The target is a DUF3006 domain-containing protein from Caryophanon.

Target sequence: MPLTEYTLDRYEHDYAIFLKRPEECEQLLVHRSEMLGTAQAGDICTVIPQNGKFIVQVLSNKTKQVQHQAEDLLAKLRNKKKRT

Starting binder sequence: NKRILKEVRRLKKRLKRYRESTSDEEEKELADEALELLDIIEEAEESGEEVDDDILFKAFDKMEKMYKENKSFWSVVLQLLELIEELMDQ

Computed backbone of the complex, before any changes:
């Protein structure tokens, strides 16, 4: 069974706000006291509820892959802008 | 163009939720600017009009600034950039 992936959008006071991938329309709020694991805003993670807590694991390779895709597209569009 | 409209409406929903939940005024302003772009694109697609390249390039400049200043937006920036690229290829 594939694990649901989330993007950590941000921390607001006592909560981590995760967005369900790939649409990122659905929020999962995790109180910091219930969070096992550390993540930074922008990280793609798995978030697994267990024993009244949430186990958060950063998917570092996927996080880097998607950030690289964004940088490549920025460079591509910048080149289109320069040519016009 | 039903697919582009579906994506625009989805991104608007995500940005509105982000704007409502963030306490950072700069982040609210960036979300508002992205929402304004999406409104322009939505109106053009609903009426069958083409979005002006000048508007698309201004949108690109905004997305580049967002990405450089706030990496937490990278996934939204990617989705917006993909939309901009598709509109430029029309």
């Amino acid at each position: 069974m594939p694990l649901t992936e989330y993007t950590l959008d941000r921390y607001e006071h006592d909560y981590a706000i995760f967005l369900k991938r790939p649409e990122e329309c659905e929020q999962l709020l995790v109180h910091r006291s219930e969070m096992l694991g550390t993540a930074q805003a922008g990280d793609i993670c798995t978030v697994i509820p267990q024993n009244g807590k949430f186990i958060v694991q950063v998917l570092s390779n996927k996080t880097k892959q998607v950030q690289h895709q964004a940088e490549d597209l920025l460079a591509k569009l910048r080149n289109k802008k320069k040519r016009t | 163009n039903k697919r582009i409209l579906k994506e625009v409406r989805r991104l608007k929903k995500r940005l509105k939720r982000y704007r409502e939940s963030t306490s950072d005024e700069e982040e609210k302003e960036l979300a508002d600017e992205a929402l304004e772009l999406l409104d322009i694109i939505e109106e053009a697609e609903e009426s069958g009009e083409e979005v002006d390249d000048d508007i698309l390039f201004k949108a690109f400049d905004k997305m580049e600034k967002m990405y450089k200043e706030n990496k937490s937006f990278w996934s939204v920036v990617l989705q917006l950039l993909e939309l901009i690229e598709e509109l430029m290829d029309q």

The structures and effects described here came from a computational model and, however plausible, were not verified by measurement.

The first mutant, S72->Y, left predicted affinity about the same. Serine and tyrosine both rested against target A41 from the binder's fourth helix, so the ring found no new partner. Binder S75 lost its hydrogen bond to target E24, and the starting design remained the parent sequence.

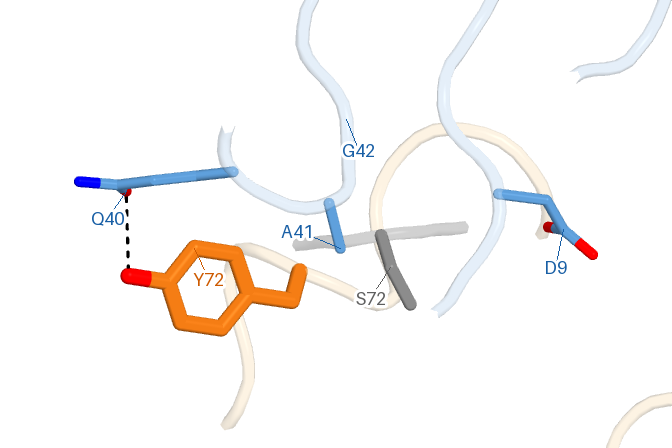
S72->Y near target D9, Q40, A41 and G42, with the old side chain gray, the new one orange and target residues blue. These views use one predicted model apiece and draw its polar contacts as dashes; the text counts only contacts that most of the models share.

W74->R also made little difference to predicted binding and was not kept. The tryptophan had hydrogen-bonded to the target's G42 backbone and lain against G42, I44, V66 and Q67, whereas arginine made no lasting contact. The contacts did not explain why this loss was tolerated.

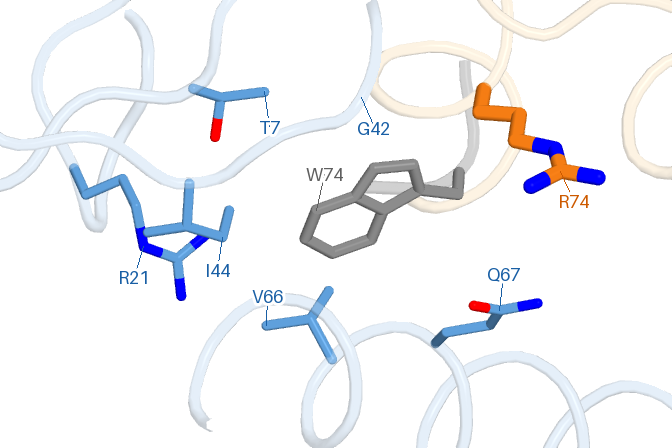
W74->R with target G42, I44, V66 and Q67.

D61->K + L78->D was predicted to bind far more weakly, and no reliable bound arrangement emerged. In the parent sequence, D61 had formed a salt bridge with target K81, and L78 had touched target Q69 and A70. Charge repulsion at the first site or a buried carboxylate at the second could have been responsible.

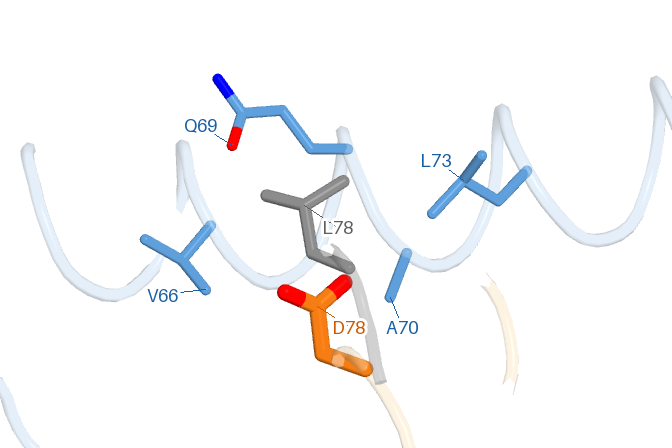
L78->D with target V66, Q69, A70 and L73.

R14->W, in the first helix, was a poorer predicted binder. Tryptophan preserved contact with target L19 and E24 and hydrogen-bonded to the E24 backbone, but gave up arginine's salt bridges to target D9 and E24. Bulk apparently could not substitute for positive charge at this acidic patch.

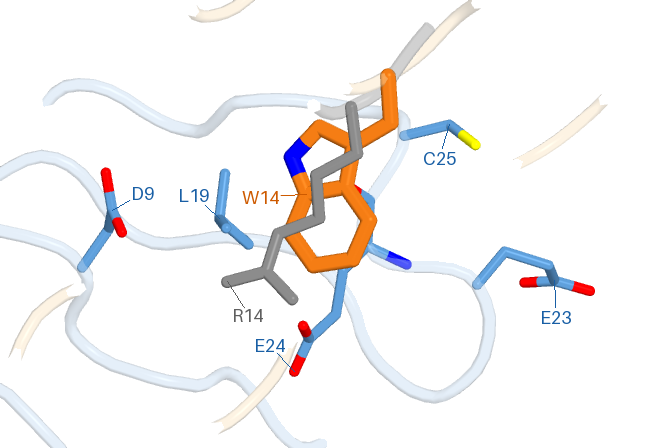
R14->W with target D9, L19 and E24.

With S75->T, predicted affinity was higher. Serine's hydrogen bond to target E24 gave way to packing against target T7, plausibly through threonine's extra methyl group. Binder R17 also gained a salt bridge to target E12, and binder Q79 reached target E24. This mutant became the parent sequence.

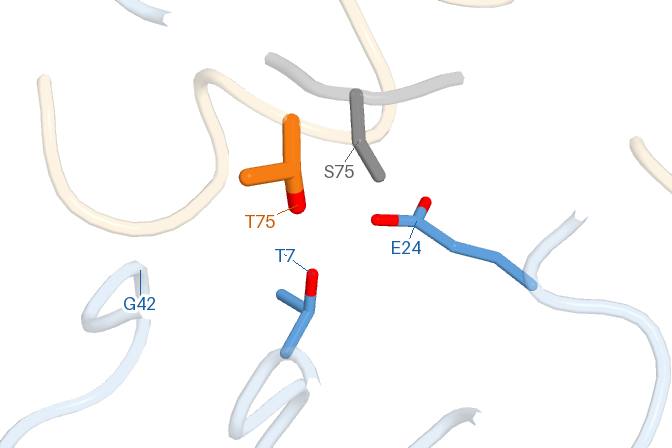
S75->T with target T7, E24 and G42.

R17->Y was predicted to impair binding. In the first helix, arginine had paired with target E12, despite lying near the like charge of target R10. Tyrosine settled against target C25 and Q27 instead, and binder T75 and Q79 lost contacts, suggesting a less favorable seating of the binder.

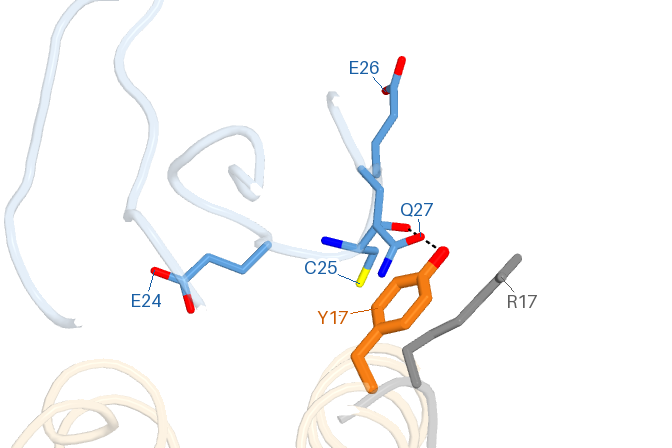
R17->Y with target C25 and Q27, the old binder overlaid on the new pose.

Predicted affinity was lower for S21->G. Both residues only grazed the target around R10 and E12, but binder R17 and D61 lost their salt bridges to target E12 and R78. Glycine may have loosened the first helix, making the cost indirect.

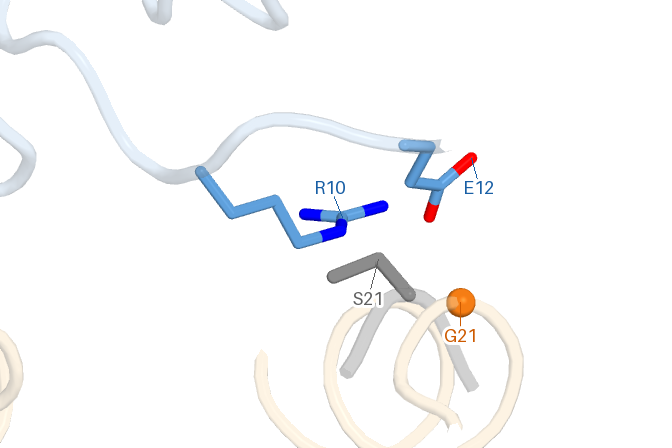
S21->G with target R10 and E12, the old binder overlaid on the new pose.

The K71->P mutant was predicted to bind more weakly. Neither residue held a contact with the target, yet the same R17 and D61 salt bridges disappeared. Proline might have altered the start of the fourth helix, though local contacts offered no explanation.

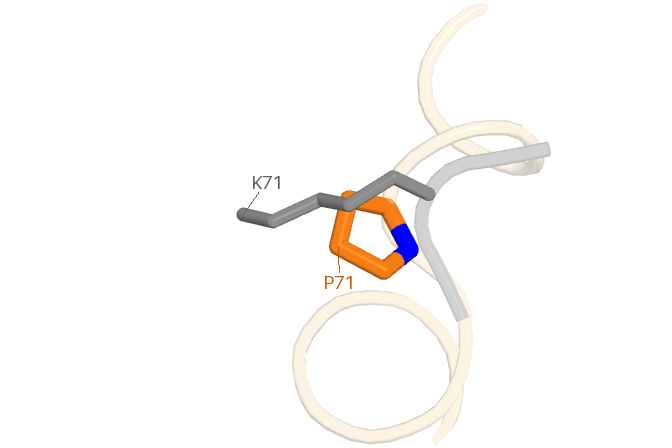
K71->P, with no target residue close enough to be drawn.

R14->M was a much poorer predicted binder. Methionine touched only target E24, giving up the salt bridges to target D9 and E24 and the packing on L19. As with tryptophan, the missing charge was the likely cause.

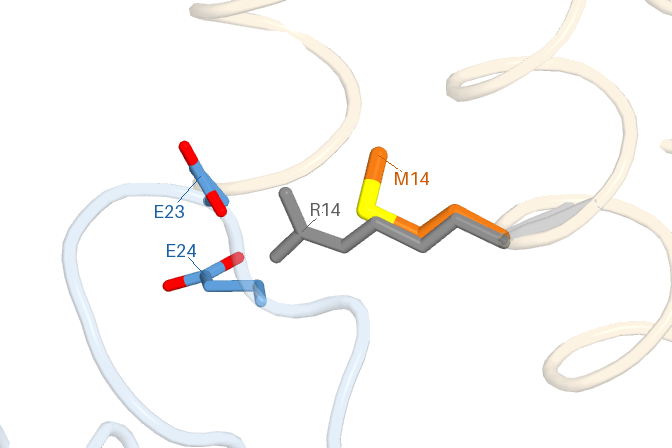
R14->M with target E23 and E24, the old binder overlaid on the new pose.

For R10->L + R14->Q, predicted affinity fell sharply. Binder R10 had hydrogen-bonded to the target's E24 backbone and touched C25, while leucine merely lay against target E23. Glutamine bonded to the E23 backbone but could not reproduce R14's salt bridges. This fitted the earlier results at position 14, although the two replacements' effects could not be separated.

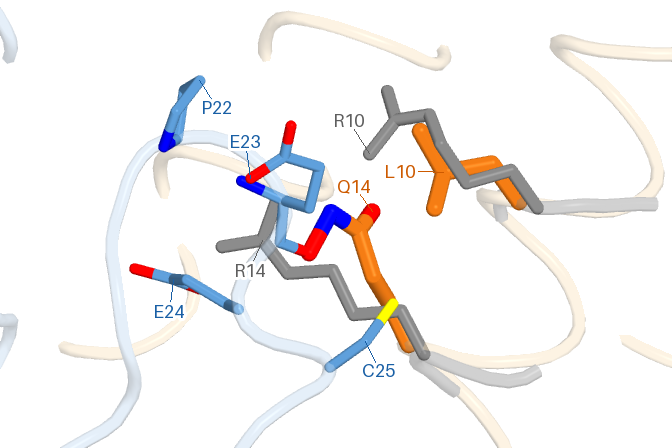
R10->L + R14->Q with target P22 to C25, the old binder overlaid on the new pose.

S21->Y + W74->N was predicted to impair binding severely. Tyrosine added packing on target E12, but asparagine lost tryptophan's contacts with target G42, V66 and Q67. Since arginine had shed those contacts without penalty, their loss alone was an incomplete explanation, and the bulk at position 21 may have contributed.

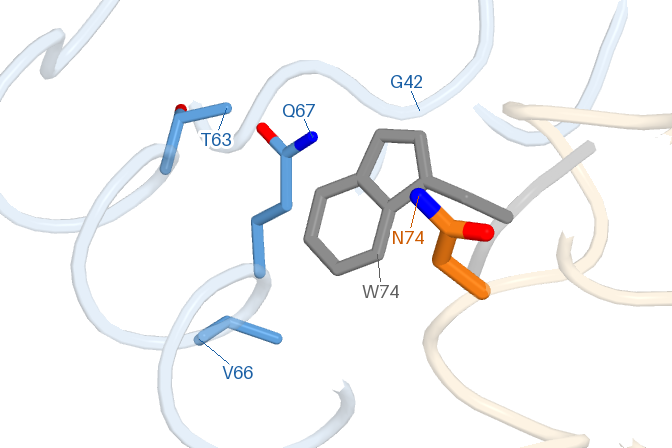
W74->N with target G42, T63, V66 and Q67.

E85->Y gave a far lower predicted affinity. From the fourth helix, glutamate had lain along target L73, K76 and L77 and formed a salt bridge with K76. Tyrosine touched target K76, L77 and K80, but could not offer these lysines the negative charge they seemed to favor. The parent sequence still carried only S75->T.

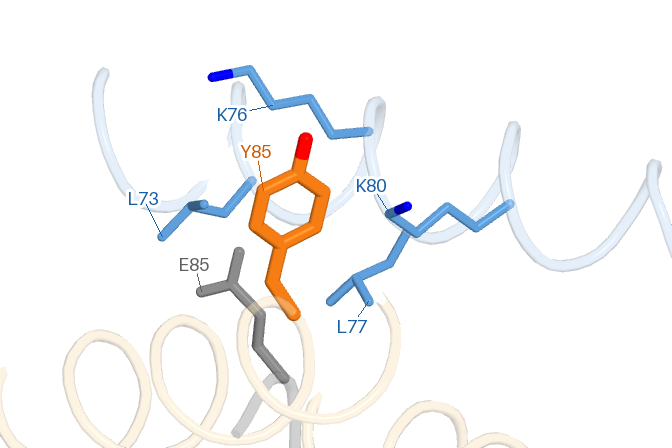
E85->Y with target L73, K76, L77 and K80.

R10->N + W74->Y was a better predicted binder. Asparagine kept the contact with target C25 and hydrogen-bonded to the backbone of target E23 instead of E24. Tyrosine, also an aromatic hydrogen-bond donor, preserved the bond to target G42 and the packing on V66 and Q67. Binder T75 and Q79 gained hydrogen bonds to target E24 and the P22 backbone, respectively. Neither replacement could be credited alone, and both entered the parent sequence.

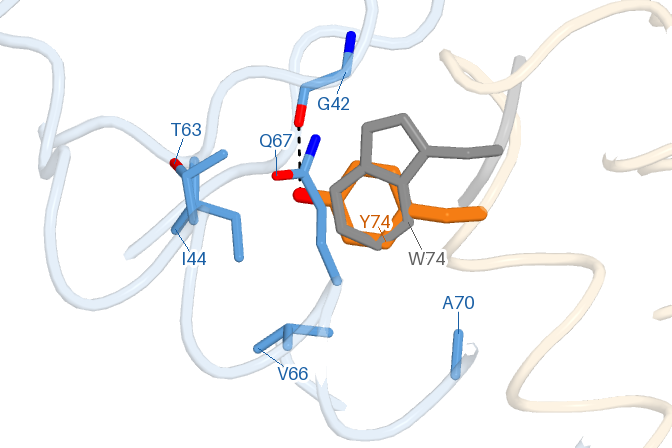
W74->Y with target G42, V66, Q67 and A70.

Y18->K was predicted to bind much more weakly. In the first helix, tyrosine had made no persistent target contact, while lysine formed a salt bridge with target D9. However, binder R14 lost its own bridge to D9, and binder Y74 lost its bond to target G42. In this background, lysine may have displaced a more useful interaction.

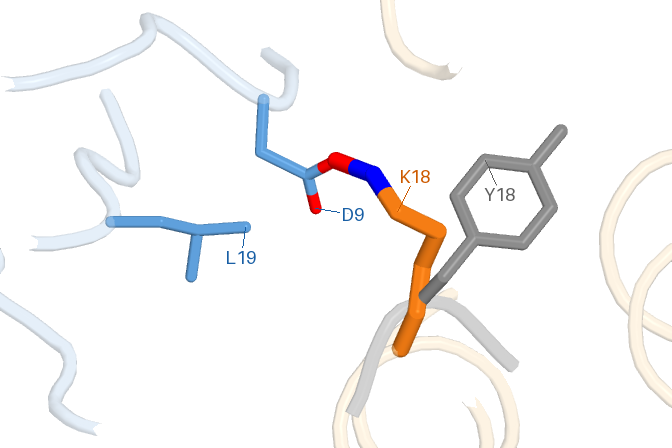
Y18->K with target D9 and L19, the old binder overlaid on the new pose.

E64->P, in the third helix, was predicted to improve binding. Proline kept glutamate's packing on target L74 but lost its salt bridge to target R78. Binder F60 gained a backbone hydrogen bond with R78, while binder K13 and R17 engaged target C25. Proline often bends helices, so a favorable repositioning was one possible reading. The replacement was carried forward.

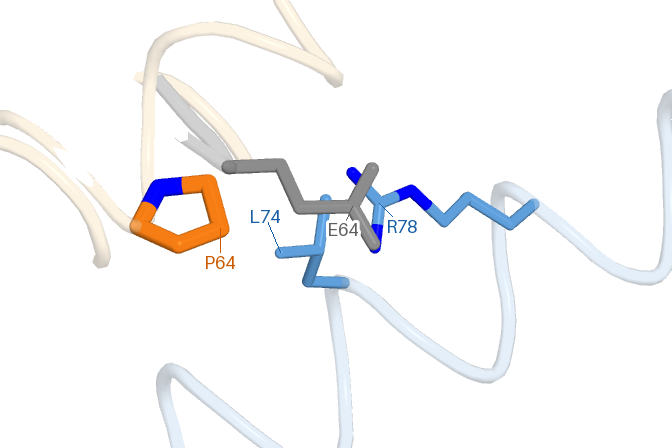
E64->P with target L74 and R78.

Y18->K + Y67->F left predicted affinity essentially unchanged and was not adopted. Lysine again paired with target D9, and binder R14 now packed against D9 too. Phenylalanine, in the third helix, lay against target A70, E71 and L74, where tyrosine had made only glancing contact. Binder K13 and R17 let go of target C25. Either F67 or the P64 background might have offset the earlier cost of K18.

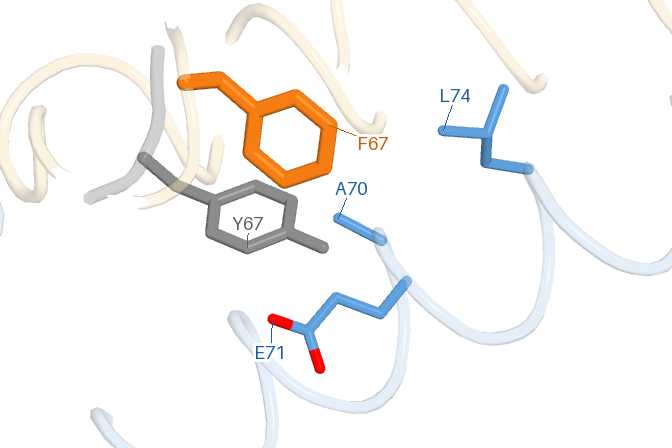
Y67->F with target A70, E71 and L74, the old binder overlaid on the new pose.

The best design overall combined R10->N + E64->P + W74->Y + S75->T. It was a far better predicted binder than the starting design, with a confidently modelled interface.

Final binder sequence: NKRILKEVRNLKKRLKRYRESTSDEEEKELADEALELLDIIEEAEESGEEVDDDILFKAFDKMPKMYKENKSFYTVVLQLLELIEELMDQ

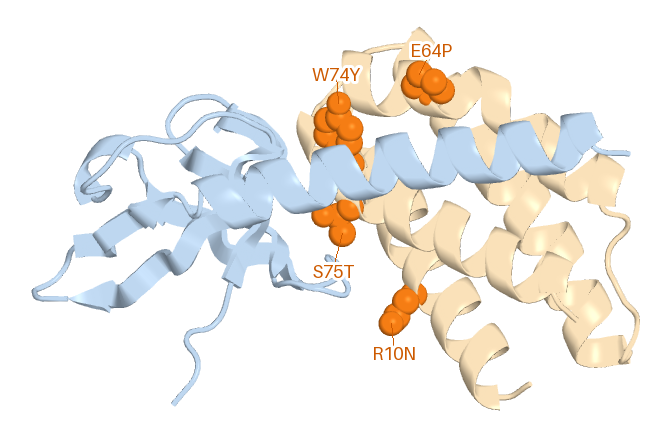
The final complex, with the target pale blue, the binder pale orange and side chains that differ from the start as orange spheres.

The predictions favored a binder that covered the target's helix with nonpolar side chains and matched the surrounding charges. Binder F60, P64, L78 and L81 covered target A70, L73, L74 and L77, although F60, L78 and L81 were never varied alone. Acidic D61, E85 and D89 paired with target R78, K76 and K80, respectively, with the clearest support for the charge at position 85. On the target's acidic patch, arginine was favored at binder position 14, bridging D9 and E24.

Threonine was preferred to serine at binder position 75, finally hydrogen-bonding to target R21 and E24. Y74, which ended up against target Q67, A70 and E71, and N10, beside target C25, were favored as a pair. The predictions argued against uncharged residues at binder positions 14 and 85, tyrosine at 17, glycine at 21, proline at 71, and K61 together with D78. A new salt bridge or a larger ring was no advantage in itself, particularly when existing contacts were lost.